Mutating a nanobody against a DUF4359 protein

The target is a DUF4359 domain-containing protein from Spirulinaceae: MSAPPVASESALGLTALLGGSLLSLGTSAIAPTAAHAYIARSEISLTRQGTETYTAMLRRAEAIARAAAQRSFDSDVLVSSVSITVVGQNSGAIAPVFRLDVNRNNWRRQPDPQQWSTYFPISKLLLGFE

The starting nanobody, numbered sequentially rather than by an antibody scheme, is: QVQLQESGGGLVQAGGSLRLSCAASGRTFSTFAMGWFRQAPGKEREFVAAINFVGDTTKYVDSVKGRFTISRDNSKNTVYLEMNSLKPEDTAVYYCGASAYWGPNYRDPSSYDYWGQGTQVTVSS

Folding the sequences together gives this model.
Amino acid sequence: MSAPPVASESALGLTALLGGSLLSLGTSAIAPTAAHAYIARSEISLTRQGTETYTAMLRRAEAIARAAAQRSFDSDVLVSSVSITVVGQNSGAIAPVFRLDVNRNNWRRQPDPQQWSTYFPISKLLLGFE
Amino acid sequence: QVQLQESGGGLVQAGGSLRLSCAASGRTFSTFAMGWFRQAPGKEREFVAAINFVGDTTKYVDSVKGRFTISRDNSKNTVYLEMNSLKPEDTAVYYCGASAYWGPNYRDPSSYDYWGQGTQVTVSS
């Protein structure tokens, strides 16, 4: 009869605890739901400010997306990737300007939205920029 | 829909210079990212340079950095490749490509939707 003698993995409570269930004295014995890495998906809207150029709006959008990506990774270790769509607005027109898609390891190596984003150039025209 | 036509190729001595042009016809040139690729006989088409649709971001293969300059003039619907300090290994047919997107895959020929017919560049020693 093989007993698991390994108290070294005491995280599972395989150690022989004298006098009862391992977790009834110090923890709730709830069957854990398997934690799964996931993609955090979100959308950010930006409205053109004043007479800023499309390039200026893109740079502002990138700064906002950078902060949002960092918050997502910092807020939940299970976030393996982020997918952030930035939607521009100008005078009632609405169009996606870029989508940032990046995994945690690549973001840690290079936290730069321009490196990981796909831009949709037609949106400059759709949003009414010259 | 855009149609692309390269020009400016030719025969040049090593150390010399050429300027390639890629004229676009059709609408909405300013909404395309543009790239230059080259293909030597028996080889796959190779990335040379790319420029985003606003023209403020350029990318180059390492072997041409400091020698080649990509630029664009949206008022003339044209992208350029200024080639200086040419070497025999730059000999190839040069193609321009256009993409409806600007993204991490700019080096990949499959990310470009439209292509010109190419212009031959021959660098002799």

None of these binders has been made or tested, so every structure and binding effect is a prediction.

The first mutant is D56W+W102H+G103N. The binder's D56, in CDR2, forms a salt bridge with target R59. In CDR3, W102 lies against target Y119 and shares a backbone hydrogen bond with it, while G103 grazes target S117 and T118. The calculation strongly disfavors the combination. No reliable bound structure emerges, and the blame cannot be divided among the three mutations.

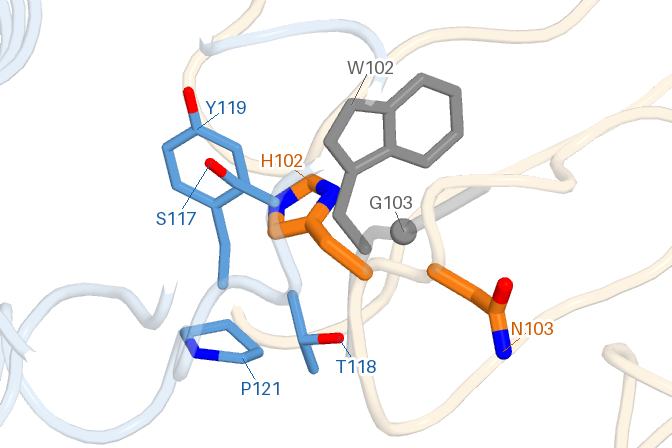
W102H and G103N beside target S117, T118, Y119 and P121, with old side chains in gray, new ones in orange and target residues in blue. These views use one predicted model apiece and draw its polar contacts as dashes; the text goes by what most predictions agree on, which may be fewer bonds.

D56L changes only the aspartate that pairs with target R59. It is predicted to destabilize the complex severely, and the nanobody cannot be placed with confidence. Leucine is similar in size but uncharged, so the starting design may depend on a polar partner for that arginine.

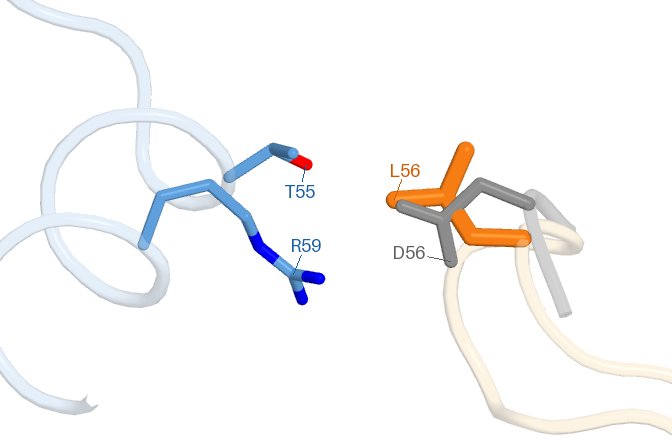
D56L with target T55 and R59.

T31W+W102Q+G103L alters T31 in CDR1, which rests on target P121 and I122, along with the CDR3 pair beside target S117 to Y119. This mutant is heavily disfavored and has no dependable pose. It adds bulk at two positions and removes an aromatic side chain at another, any of which could be responsible.

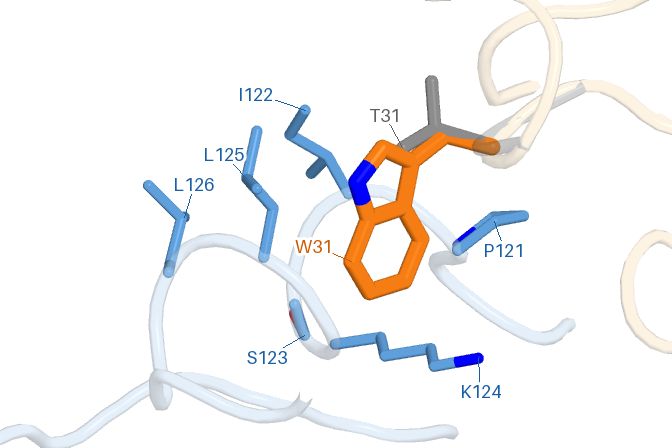
T31W overlaid on the earlier design's pose, with target P121 through L126.

In T31W+F53I+P104S, the same CDR1 mutation is joined by changes to F53 in CDR2, which contacts target Y54 and P121, and P104 in CDR3, which sits against target W116. The predicted result is a far less stable complex, with no trustworthy structure to inspect. Lost hydrophobic packing and crowding by the tryptophan are both plausible causes.

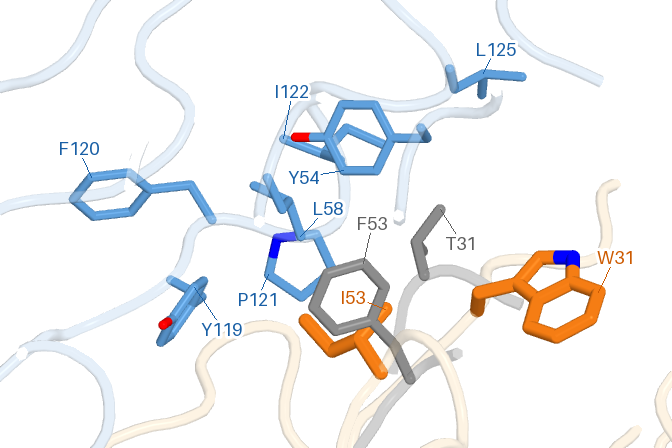
F53I and T31W overlaid on the earlier design's pose, near target Y54, L58, P121 and I122.

Next comes F32A+F53N+A100R. The binder's F32, in CDR1, has no consistent contact with the target, F53 meets target Y54 and P121, and A100, in CDR3, brushes target Y119 and P121. The calculation disfavors this set, so the starting design remains the running best. N53 keeps target P121 but loses Y54, while A32 and R100 gain no contacts. A small polar residue probably covers this nonpolar patch less well than a ring, although the other mutations may contribute.

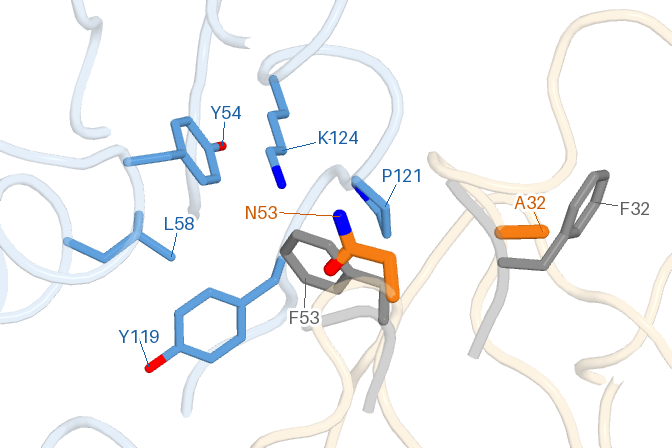
F53N and F32A with target Y54, L58, Y119, P121 and K124.

Y101L replaces a CDR3 tyrosine that lies against target T118 and F120. The mutation is predicted to stabilize the complex, and this mutant becomes the running best. Leucine touches the same residues, so the contacts alone do not explain the gain. Its compact, nonpolar side chain may fit more comfortably beside the threonine and the phenyl ring.

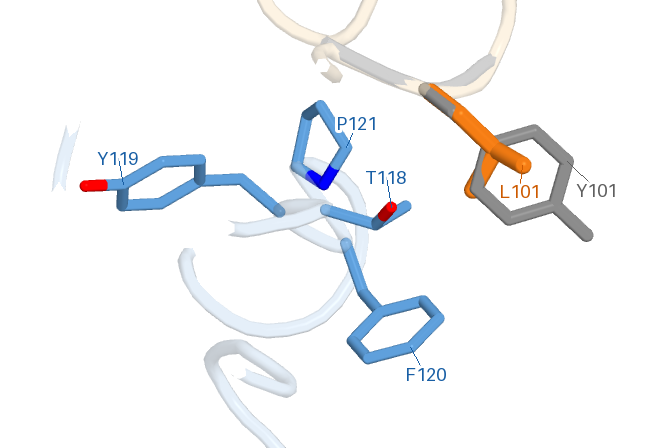
Y101L with target T118, Y119, F120 and P121.

On that background, S30Y puts a ring at a CDR1 position where serine makes no lasting target contact. It is disfavored by the calculation. The tyrosine only skims target L125, probably burying too little surface to repay the cost of accommodating it.

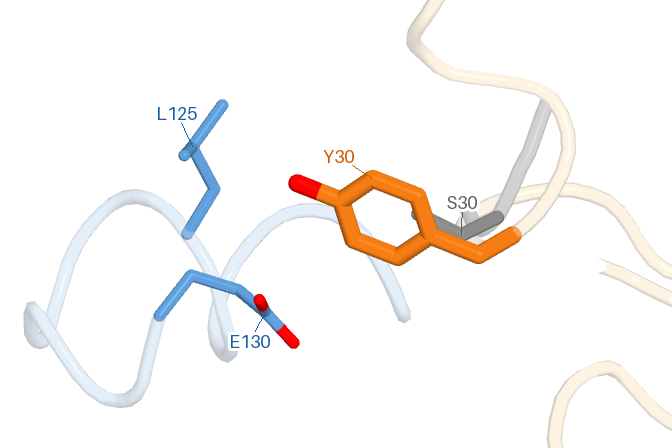
S30Y with target L125 and E130.

F53W enlarges the CDR2 ring that touches target Y54 and P121. The calculation favors it, and it joins Y101L in the running best. W53 keeps target P121 and trades Y54 for L58 and Y119, suggesting that the broader indole spans this hydrophobic surface better. The salt bridge from binder D56 to target R59 disappears, so a favored design can do without that pairing.

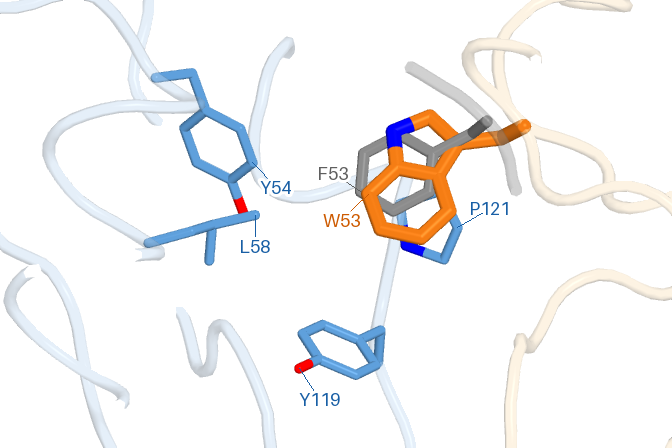
F53W with target Y54, L58, Y119 and P121.

T31Y+S99G+A100K changes two loops. In the running best, T31 contacts target P121, I122 and L125, while in CDR3 S99 has no regular target partner and A100 just reaches target P121. Together the mutations are predicted to stabilize the complex, and all three are carried forward. Y31 keeps the threonine's contacts and adds target K124, whereas G99 stays out of contact and K100 only brushes target Y119 and P121. Fuller coverage of the target helix by tyrosine is an appealing explanation, but none of the three is tried alone.

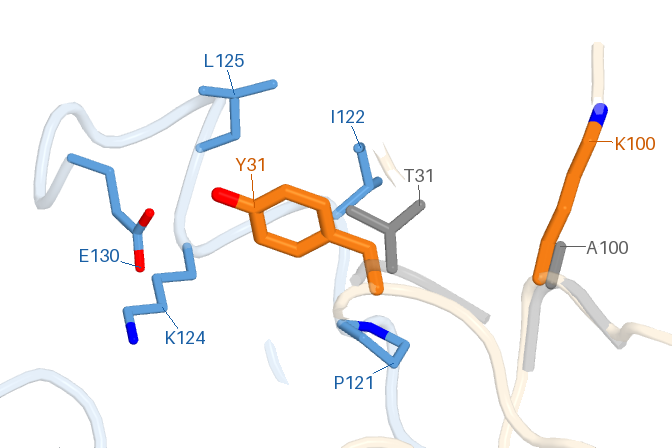
T31Y and A100K with target P121, I122, K124, L125 and E130.

Y31W swaps that tyrosine, lying across target P121, I122, K124 and L125, for a larger aromatic. A large destabilization is predicted. Tryptophan loses target K124 while keeping the others, which suggests that shape, and perhaps the tyrosine hydroxyl, matters more here than size.

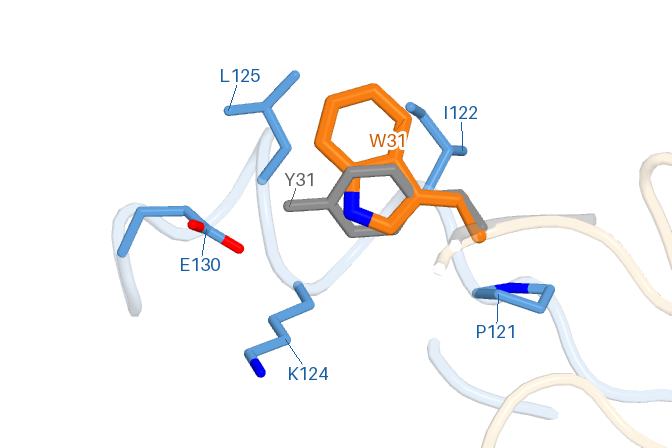
Y31W with target P121, I122, K124, L125 and E130.

G103L adds a side chain to the CDR3 glycine that lightly touches target S117 and T118. The mutant is strongly disfavored, and the calculation finds no convincing way to seat it. Leucine may crowd the target strand, or the loop may need a backbone shape that glycine adopts most easily.

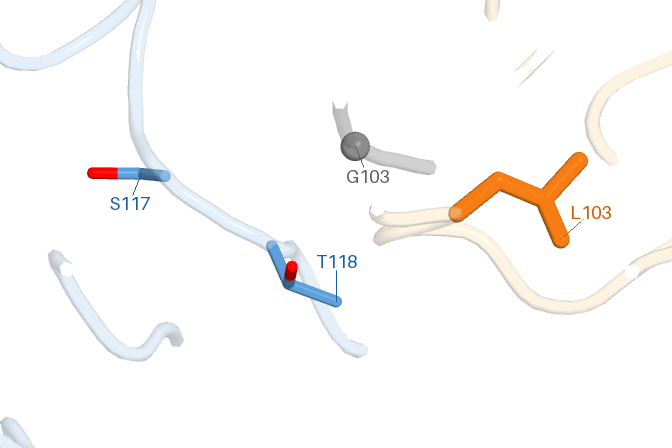
G103L overlaid on the earlier design's pose, with target S117 and T118.

Y31F removes just the hydroxyl from the ring that covers target P121, I122, K124 and L125. This is predicted to destabilize the complex, though less than Y31W. Phenylalanine retains all those partners, so lost contacts do not account for it. The hydroxyl may offer a polar interaction or suit a partly exposed edge of the interface.

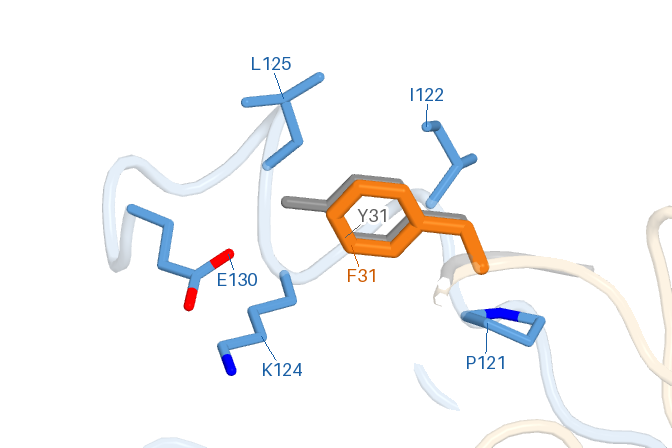
Y31F with target P121, I122, K124, L125 and E130.

W102M puts a flexible side chain in place of the tryptophan that meets target Y119 through both packing and a backbone hydrogen bond. The calculation disfavors it by a wide margin and leaves the pose uncertain. Methionine has the same backbone groups, so the indole itself probably matters, perhaps by holding the loop where that bond can form.

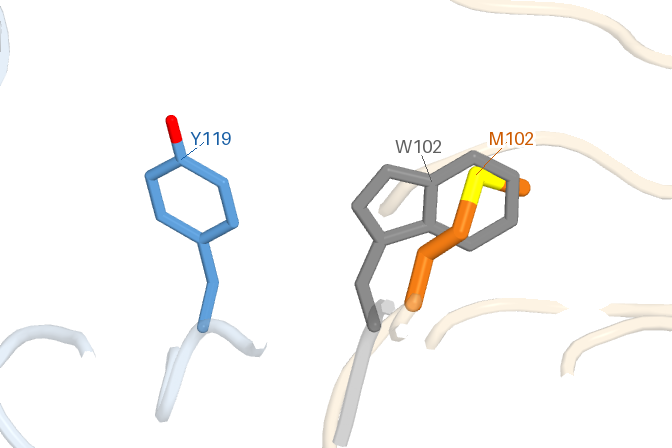
W102M overlaid on the earlier design's pose, with target Y119.

P104F replaces the proline resting on target W116. The complex is predicted to be much less stable, and the nanobody shifts position. F104 now makes a backbone hydrogen bond with target Y119 and leans on target P121. Binder D56 meets target T55, binder T57 hydrogen-bonds to target R59, and binder K59 forms a salt bridge with target D112. Meanwhile, binder Y31 loses target P121, I122 and K124. Proline's rigidity may help keep the loops aligned with the target, and the new contacts apparently cannot make up for the shift.

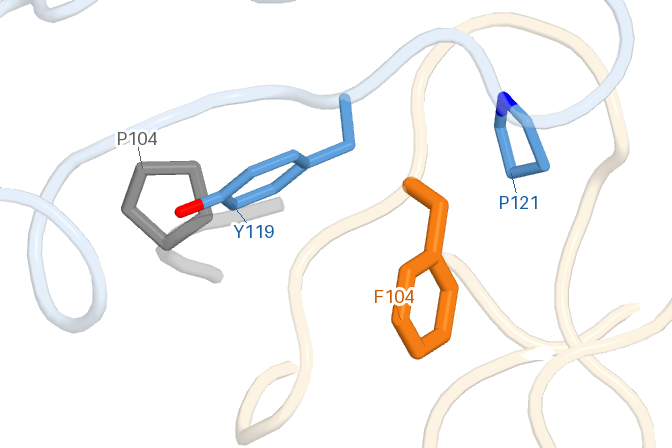
P104F with target Y119 and P121, with the old binder overlaid on the new pose.

G103K brings a long, positively charged side chain to the glycine beside target S117 and T118. It is sharply disfavored by the calculation. Lysine makes only the same glancing contacts, although binder D56 regains its salt bridge with target R59 and binder P104 picks up target S117. These gains do not explain the decline, which may come from strain in the loop.

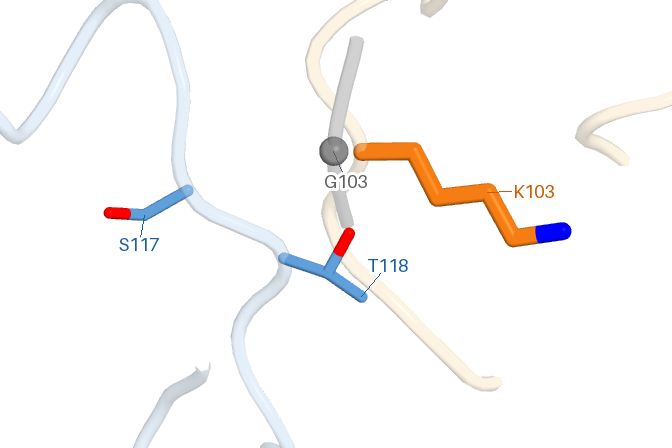
G103K with target S117 and T118.

G103Q places a neutral, polar side chain next to the same target S117 and T118. The prediction is a greatly destabilized complex. The contacts mirror those of the lysine mutant, including both gains elsewhere. With nonpolar, charged and polar replacements all disfavored, glycine's small size or backbone freedom is the likely requirement.

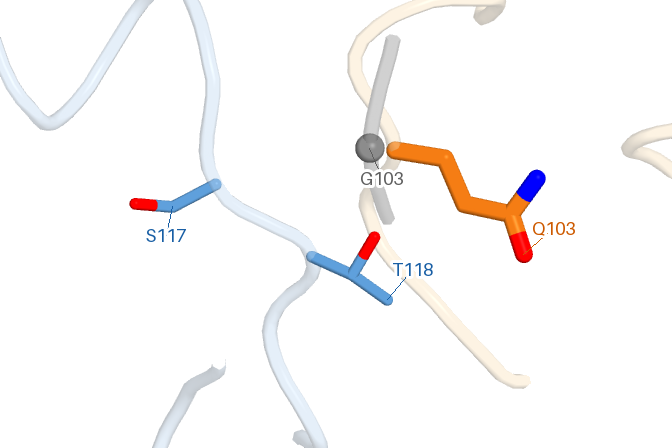
G103Q with target S117 and T118.

The best design overall carries T31Y+F53W+S99G+A100K+Y101L. The calculation strongly favors it over the start and models its interface with confidence. Its sequence is: QVQLQESGGGLVQAGGSLRLSCAASGRTFSYFAMGWFRQAPGKEREFVAAINWVGDTTKYVDSVKGRFTISRDNSKNTVYLEMNSLKPEDTAVYYCGAGKLWGPNYRDPSSYDYWGQGTQVTVSS

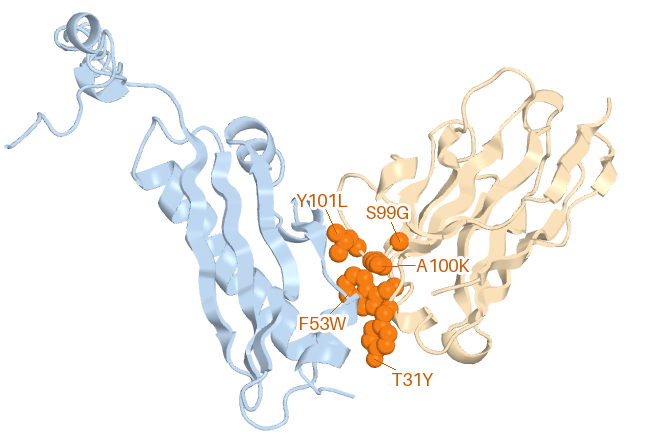
The whole final complex, with the target in pale blue, the binder in pale orange and side chains that differ from the start as orange spheres.

The predictions favor a binder that follows the target from W116 to L125 with closely fitted, mostly hydrophobic side chains. At binder position 31, tyrosine is preferred to phenylalanine or tryptophan for covering target P121, I122, K124 and L125. Position 53 does best with tryptophan against target Y119 and P121, and position 101 with leucine against target T118 and F120. Further along CDR3, the calculation favors keeping W102 for its packing and backbone hydrogen bond with target Y119, glycine at 103, and P104 against target W116.

The predictions argue against adding a large side chain at binder position 103, replacing W102 or P104, or putting tyrosine at the peripheral position 30. They also counsel caution with hydrophobic replacements for binder D56, even though the best design lacks its salt bridge. On this target, extra bulk is favored only where it appears to fit without disturbing the binding loops.